Designing a minibinder against an Arm DNA-binding domain

The target is an Arm DNA-binding domain-containing protein from Enterobacteriaceae, possibly just one domain of it: MSRAMNKLSDTLLRKLHGKPAEKNTFYSDGGNLSVKYLTSGKLTWYFTYRAGTGRETRPERIKLGSYPDLSLKAAREKAAQCRTWLAD

The starting design is a helical minibinder of 89 residues: SKKEKKLRKAEDKLMMDIWDFEDEVDDMFDKIIKKKKKNGLSAKEAKKIKKNYMRILAKLQKVLKTGSPRAKKAAEKTLKKLKRLAKLQ

The predicted pose of the binder on its target:
């Protein structure tokens, strides 16, 4: 089973950044990485995963930073580190 | 069971909604701080922030009455942030 990764682009992020969203919107990059596009125009990076075992799993999130201070490349690198941690 | 899965999905959605409120609160905080360093908030901007403040407050208070322990804990965290925002005026 393969999942699409690297779905985001710098072109998209530059276009969105600073421009107000109509509502808070998630854009997935794949690999548990998403950017949240806020009504203020802010772009915030999240790593999301499910924690727990068996029937007691729950959603969790880790805020990685904000675009553009944390670039798309850097966000992907942090997400890869998080995926390695999650696999342990 | 189907009932257990439905309840778990509802809880997951509630948690995501609370996280959305937290992100909105963080954003309002950042906007107020940035505007205080420049020209302050316009009347239109202040009214919109107050409207969002009241909406989020009402939603969080409902969670505190009816939510799961996990949801209540998350709502309390967000409410604490929201109250600090009010002190910034």
């Amino acid at each position: 089973m393969s999942r699409a990764m690297n779905k985001l682009s710098d072109t998209l992020l530059r276009k969105l950044h600073g421009k107000p969203a109509e509502k808070n919107t998630f854009y997935s990059d794949g690999g548990n990485l998403s950017v949240k596009y806020l009504t203020s125009g802010k772009l915030t990076w999240y790593f999301t995963y499910r924690a727990g075992t068996g029937r007691e799993t729950r959603p969790e999130r880790i805020k990685l930073g904000s675009y553009p201070d944390l670039s798309l490349k850097a966000a992907r690198e942090k997400a890869a580190q998080c995926r390695t941690w999650l696999a342990d | 069971s189907k009932k257990e899965k439905k309840l778990r999905k509802a809880e997951d959605k509630l948690m995501m909604d609370i996280w959305d409120f937290e992100d909105e609160v963080d954003d309002m905080f950042d906007k107020i701080i940035k505007k205080k360093k420049k020209n302050g908030l316009s009347a239109k901007e202040a009214k919109k922030i107050k409207k969002n403040y009241m909406r989020i407050l009402a939603k969080l208070q409902k969670v505190l009455k009816t939510g799961s322990p996990r949801a209540k804990k998350a709502a309390e965290k967000t409410l604490k942030k929201l109250k600090r925002l009010a002190k910034l005026q």

The site is a patch of strands and loops rich in positive charge. The target's strands present Lys36, Lys42, Arg50, Arg58, Arg61 and Lys63, along with Leu38, Tyr46, Pro59 and Glu60, while its loops add Ser40 and Arg55. The starting binder lays its first helix across this surface and reaches in from its third helix with Arg70.

All structures and outcomes here are computed, with each verdict coming from the score of a predicted interface and none from an experiment. Each trial modifies the current lead, the best design so far, and is compared with it.

Trial 1. What does M16D do in the binder's first helix? Prediction: It ranks worse than the starting design. Binder Met16 rests against the target's Pro59, and with aspartate there the complex cannot be modelled reliably. A short, charged side chain is probably a poor partner for the nonpolar proline ring.

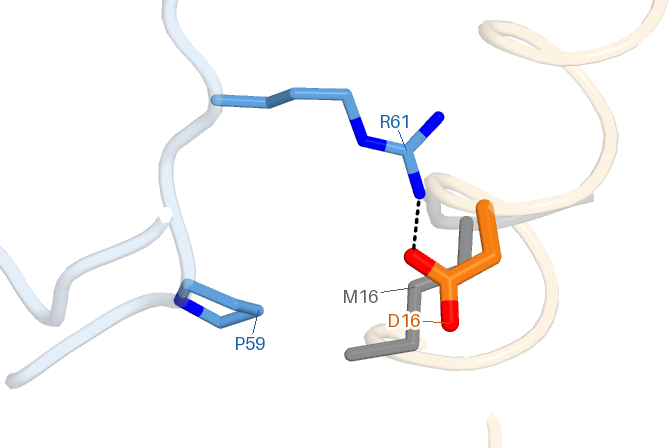
M16D near target Pro59 and Arg61, with the old side chain in gray, the new one in orange and target residues in blue. Only one of the repeated predictions is pictured each time, with dashes for its possible hydrogen bonds; a bond that most other predictions lack is treated as absent in the text.

Trial 2. How does D23E, which lengthens an acid by one carbon, fare? Prediction: The modelled interaction gets much weaker. Binder Asp23 forms salt bridges with target Lys36 and Arg61 and a hydrogen bond to target Tyr46. The glutamate variant has no dependable placement. Since the charge is unchanged, this position seems to depend on exactly where the carboxylate sits.

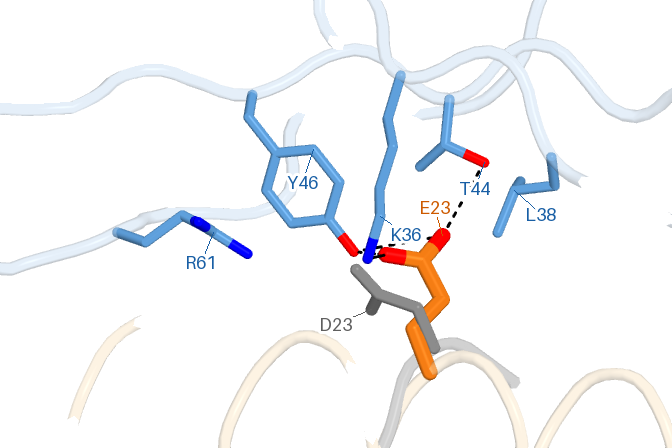
D23E among target Lys36, Tyr46 and Arg61.

Trial 3. What follows from R8Q+D23N+D26E+D27N? Prediction: The variant comes out far behind. In the current lead, binder Asp23 pairs with target Lys36 and Arg61, and binder Asp27 meets target Leu38 and Ser40. Asparagines keep roughly the same shape but remove the charge, which may explain why no clear binding mode emerges. The other substitutions could also contribute.

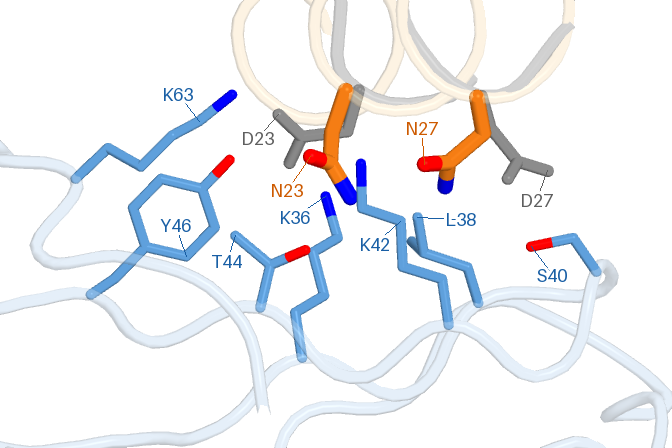
D23N and D27N, laid onto the earlier design's pose, near target Lys36, Leu38, Ser40 and Tyr46.

Trial 4. What happens with an aromatic ring at position 16, through M16Y? Prediction: The effect is positive, and this becomes the current lead. Binder Tyr16 lies against target Pro59, as the methionine did. Aromatic rings often stack well on proline, so the likely gain is a better fit to the same partner.

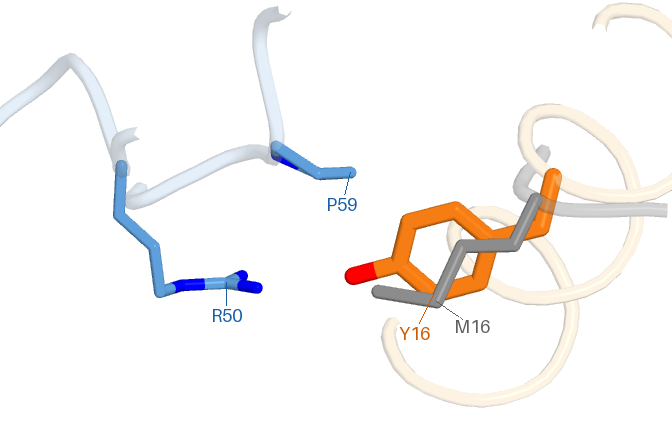
M16Y beside target Arg50 and Pro59.

Trial 5. Where does R8S+W19D+R70I rank? Prediction: It ranks far worse, and its position on the target is uncertain. Binder Trp19 normally spreads over target Pro59, Glu60 and Arg61, while binder Arg8 and Arg70 hydrogen-bond to the target's backbone. Losing the broad tryptophan ring is a plausible cause, although it is not tested alone.

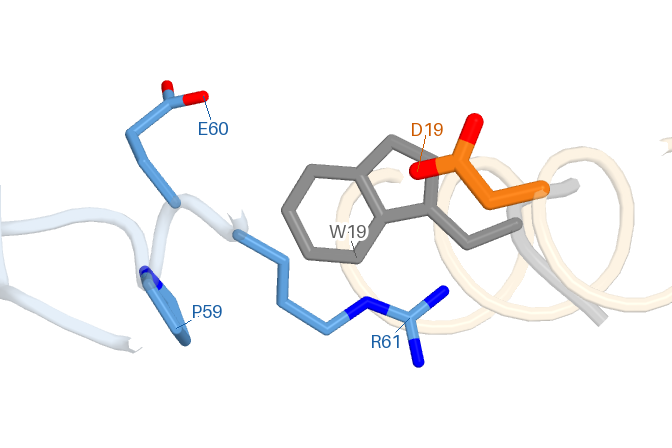
W19D next to target Pro59, Glu60 and Arg61.

Trial 6. What is the effect of L57I in the second helix? Prediction: The ranking is about the same, and the substitution is not kept. Neither leucine nor isoleucine at binder position 57 has a consistent target contact. Elsewhere, binder Lys31 stops resting on target Ser40, with no evident cost.

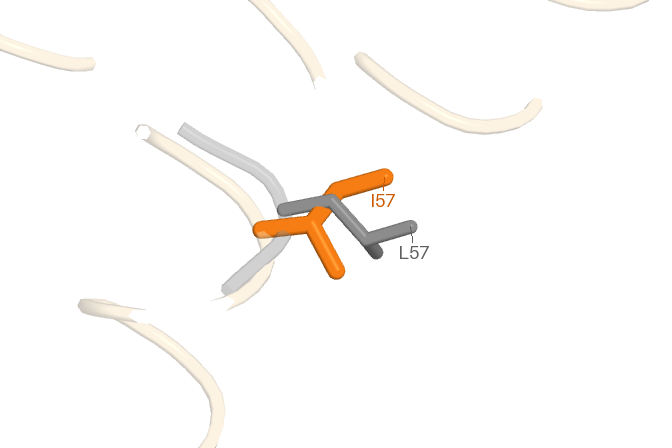
L57I, with no target residue close enough to draw.

Trial 7. How does E24D+D26E+E45K+R70S compare? Prediction: It is superior by the score, and all four substitutions carry forward. Binder Asp24 hydrogen-bonds to target Asn24, which the glutamate only grazed, and binder Glu26 keeps the salt bridge to target Lys63. Binder position 45 stays off the interface.

Binder Ser70 gives up the arginine's contacts with target Arg58, Pro59 and Glu60, but also removes a positive charge from beside that Arg58. New contacts appear from binder Met15 to target Pro59, binder Asp20 to target Asn24, and binder Lys65 to target Glu60. Less repulsion and better hydrogen bonding may both help, but no single substitution can take the credit.

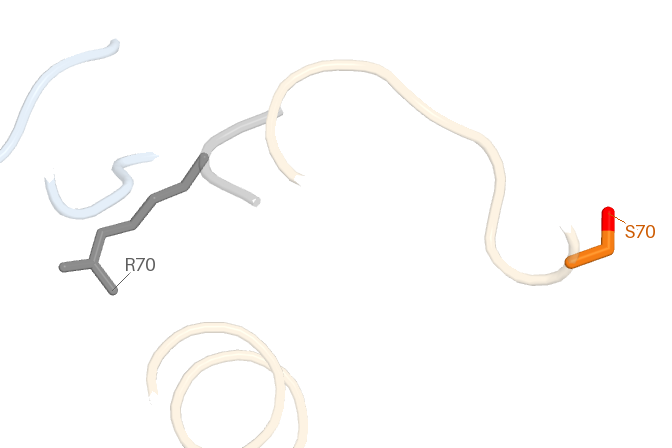
R70S, with the old binder laid onto the new pose and no target residue near enough to show.

Trial 8. What does D12I+W19D+D20I+D27Y do to the first helix's binding face? Prediction: The effect is strongly negative, with no trustworthy arrangement of the complex. The isoleucines cannot replace the salt bridges from binder Asp12 and Asp20 to target Arg50 and Lys36. The tryptophan ring also goes, and a bulky tyrosine replaces the small acid beside target Ser40. Any of these could be costly.

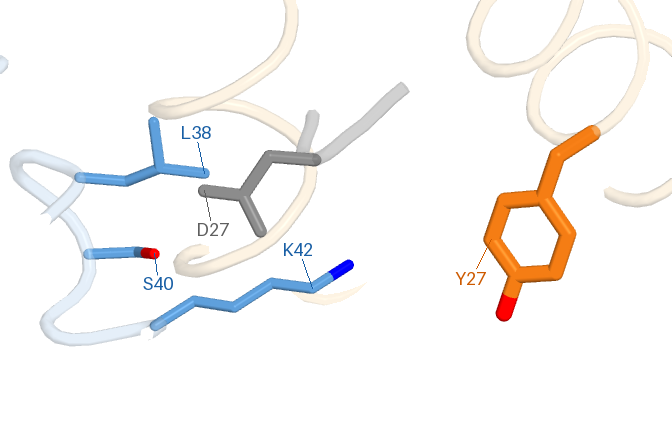
D27Y, overlaid on the earlier design's pose, near target Leu38, Ser40 and Lys42.

Trial 9. And D12F+Y16F+W19Y+D23A? Prediction: This design is far inferior by the score and has no reliable docked position. Binder positions 16 and 19 stay aromatic, but the acids at 12 and 23, which pair with target Arg50, Lys36 and Arg61, become nonpolar. Trial 2 makes the loss of binder Asp23 a reasonable suspect.

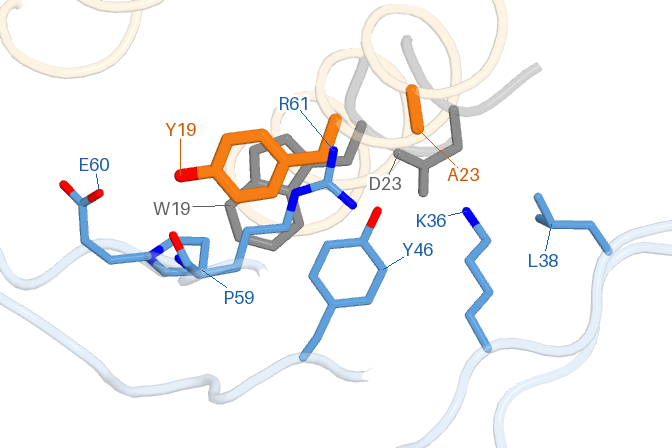
W19Y and D23A, placed on the earlier design's pose, with target Lys36, Tyr46, Pro59 and Arg61.

Trial 10. What comes of D12P+D20E+D23N+K31E? Prediction: The modelled interaction gets far weaker, and its geometry is unresolved. Proline removes binder Asp12's salt bridge to target Arg50 and may distort the helix. Binder Asp20 and Asp23, both partners of target Lys36, change too, whereas binder Lys31 only brushes target Ser40 to begin with. Their effects cannot be separated.

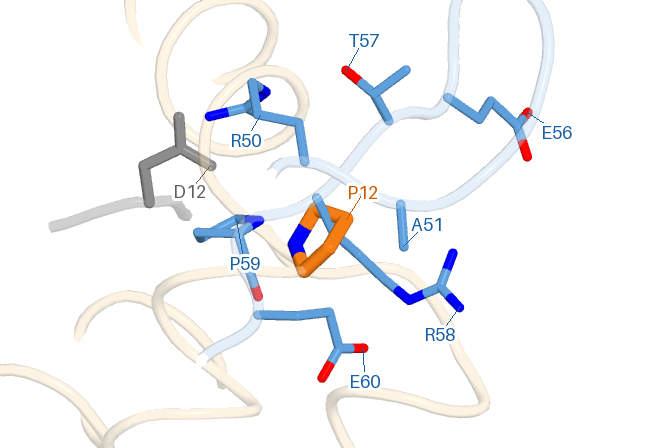
D12P, laid onto the earlier design's pose, near target Arg50, Thr57 and Pro59.

Trial 11. How does added negative charge, through R8E+Y16D+K31E, play out? Prediction: The variant ranks far worse. Binder Glu8 trades a hydrogen bond to the backbone of target Arg55 for a salt bridge with target Arg50. However, binder Asp16 loses contact with target Pro59, binder Glu31 has no regular partner, and binder Lys65 separates from target Glu60. Extra acid apparently cannot make up for lost packing, even on a basic target.

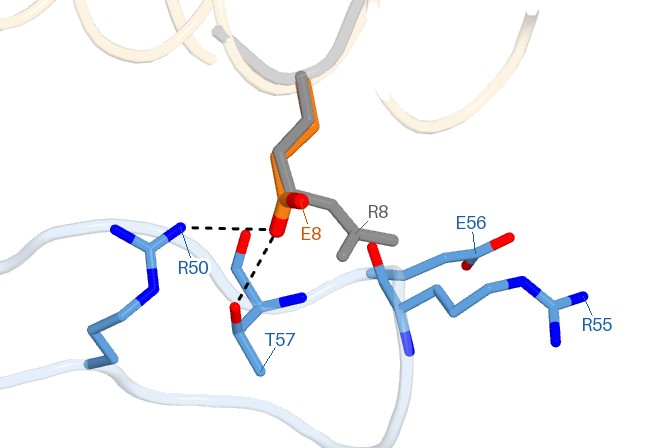
R8E beside target Arg50, Arg55 and Thr57.

Trial 12. What does D27S do on its own? Prediction: It has a large negative effect. Binder Asp27 sits against target Leu38 and hydrogen-bonds to target Ser40. Serine bonds instead to target Thr39 and the Ser40 backbone. Meanwhile binder Asp23 picks up target Leu38, and binder Asp20 loses target Asn24. The new hydrogen bonds do not seem to replace the aspartate's charge and fit.

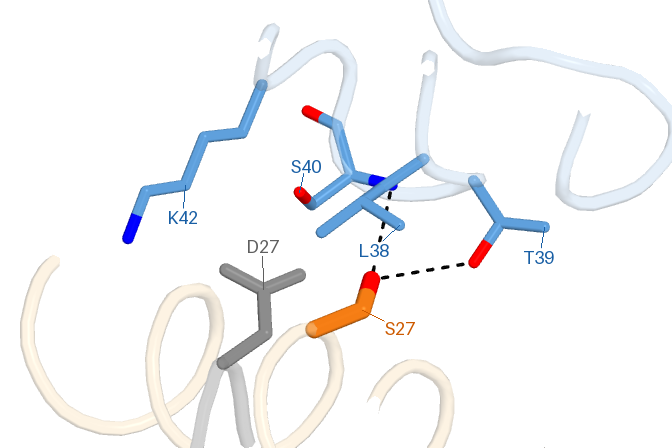
D27S with target Leu38, Thr39, Ser40 and Lys42.

Trial 13. How does the interface respond to R8L? Prediction: The variant comes out about level, so the current lead stays. Binder Arg8 lies along target Arg55 and hydrogen-bonds to its backbone, while leucine makes only glancing contact. That bond may be worth little, or its loss may be offset by removing a positive charge from a basic neighborhood.

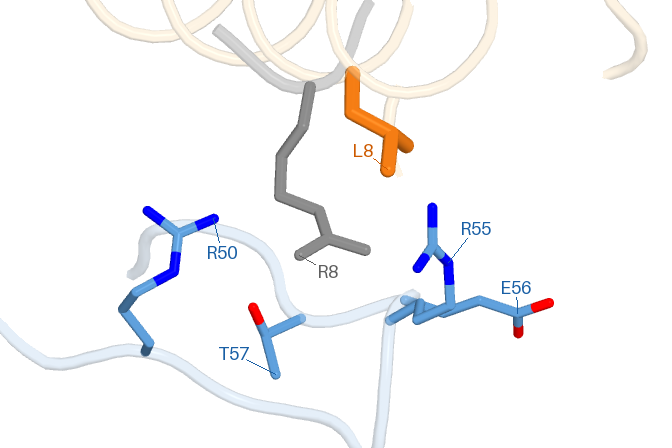
R8L near target Arg50, Arg55 and Glu56.

Trial 14. Where does E4Q+R8Y+Y16L+D23Y land? Prediction: It comes out far behind, without a convincing fit to the target. Binder Glu4 loses the charge that pairs with target Arg55, and binder position 16 loses its ring. The likeliest problem is tyrosine at binder position 23, where even glutamate is poorly tolerated, though this trial does not isolate it.

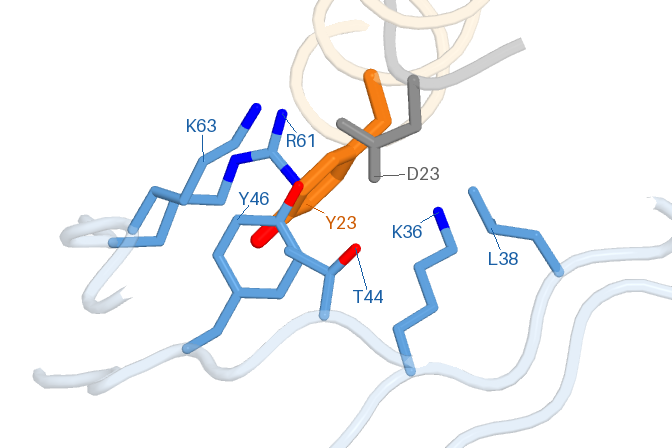
D23Y, overlaid on the earlier design's pose, among target Lys36, Tyr46 and Arg61.

Trial 15. What about shortening an acid with E4D? Prediction: The score is essentially unchanged, and the substitution is not adopted. Binder Glu4 forms a salt bridge with target Arg55 that aspartate does not maintain. This pairing near the end of the helix appears to contribute little.

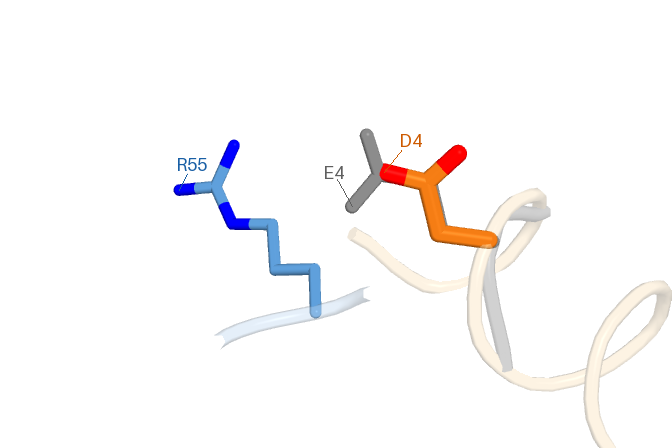
E4D beside target Arg55.

Trial 16. How does R8Q+F21L+E26D do? Prediction: It is inferior by the score. Binder Gln8 bonds to the backbone of target Thr57 in place of Arg55, and binder Asp26 still pairs with target Lys63. Binder position 21 has no lasting target contact in either form. The salt bridge from binder Lys65 to target Glu60 disappears, which may contribute, but the substitution responsible is unclear.

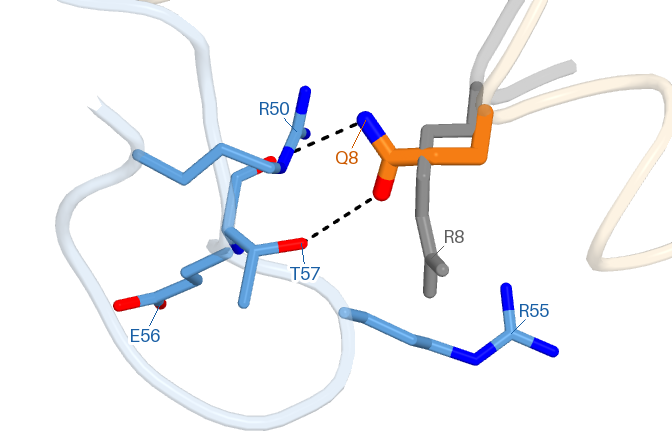
R8Q near target Arg50, Arg55 and Thr57.

Trial 17. What results from E11F+L57I+S70K, one substitution in each of three helices? Prediction: The design comes out ahead and becomes the current lead. None of these binder positions touches the target consistently, before or after, so the contacts do not explain the gain. L57I alone makes little difference in trial 6, though on an earlier design.

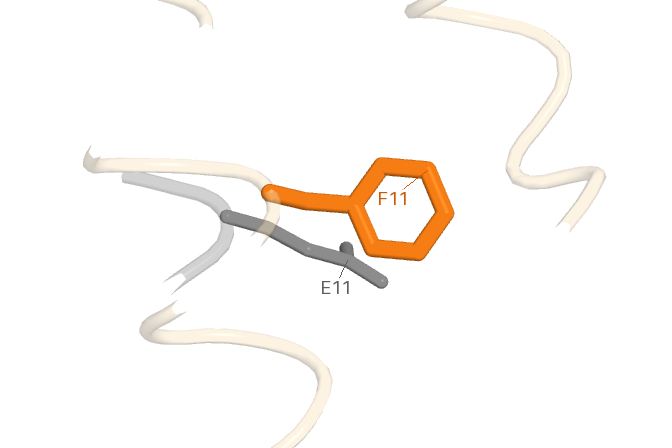
E11F, with no target residue within drawing range.

Trial 18. What does E4I+E22V+D24E+E26D change? Prediction: The modelled interaction becomes much weaker. Binder Ile4 touches target Arg55 without a salt bridge, and binder Val22 and Asp26 only skim target Arg61 and Lys63, where the glutamates formed charge pairs. Binder positions 20 and 24 both lose their hydrogen bonds to target Asn24. The drop probably reflects polar losses accumulating along the helix.

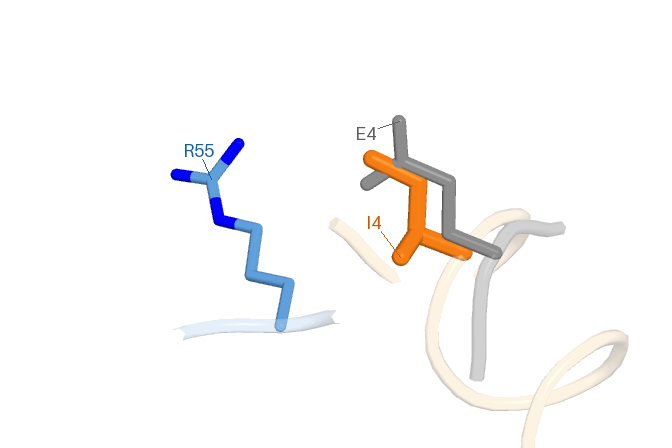
E4I next to target Arg55.

Trial 19. How does D24E+K45E+K59L rank? Prediction: It ranks worse, leaving the current lead in place. Binder Glu24 only grazes target Asn24, where aspartate makes a hydrogen bond. Binder positions 45 and 59 remain off the interface, while binder Lys65 now sits near the like charge of target Arg58. The result is consistent with a preference for the shorter acid at 24, without proving it.

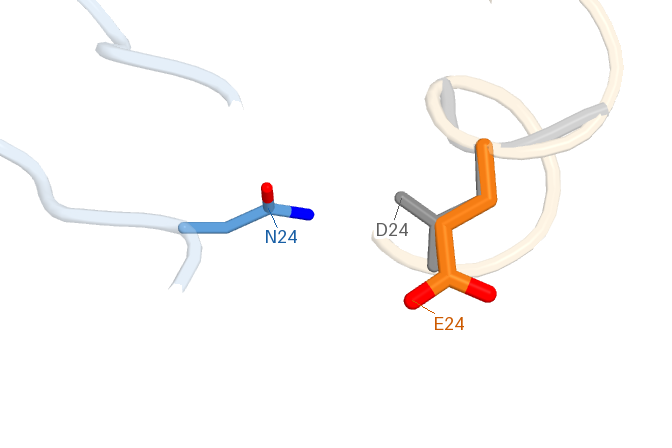
Binder substitution D24E beside target Asn24.

The best design overall is the one from trial 17: SKKEKKLRKAFDKLMYDIWDFEDDVEDMFDKIIKKKKKNGLSAKKAKKIKKNYMRIIAKLQKVLKTGSPKAKKAAEKTLKKLKRLAKLQ

It carries E11F+M16Y+E24D+D26E+E45K+L57I+R70K relative to the start. It ranks far better than the starting design, and its interface is predicted with confidence.

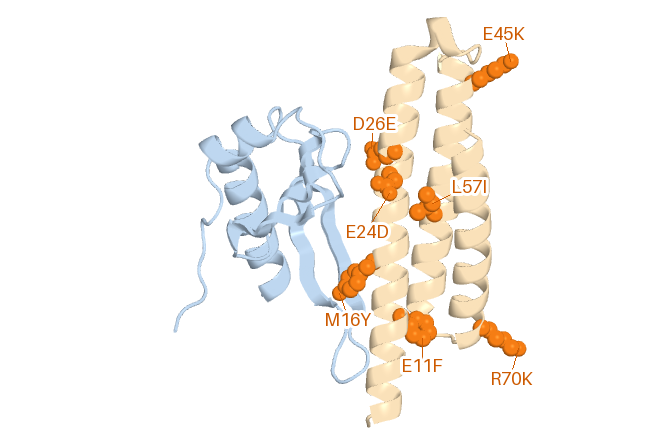
The final complex, with the target in pale blue, the binder in pale orange and side chains that differ from the start as orange spheres.

The predictions favor a helix that presents well-placed acids to this basic target. The clearest cases are binder Asp23, facing target Lys36, Tyr46 and Arg61, and binder Asp27, facing target Leu38 and Ser40, since a lone substitution at either costs a great deal. Around them, binder Asp12, Asp20, Glu22, Glu26 and Asp30 pair with target Arg50, Lys36, Arg61, Lys63 and Lys42 respectively, and binder Asp20 and Asp24 hydrogen-bond to target Asn24. Support for these comes only from modelled contacts or combined substitutions.

The predictions also favor large, mostly nonpolar side chains over target Pro59, supplied by binder Met15, Tyr16 and Trp19. At position 16, tyrosine ranks above methionine and aspartate below it. Binder positions 4 and 8 look more forgiving, accepting aspartate and leucine respectively, and the best design does without its original Arg70, reaching target Glu60 through binder Lys65.

The changes to avoid, by these predictions, are lengthening or neutralizing binder Asp23, trading binder Asp27 for serine, removing several interface acids at once, and putting an acid in place of the aromatic rings that cover the target's proline.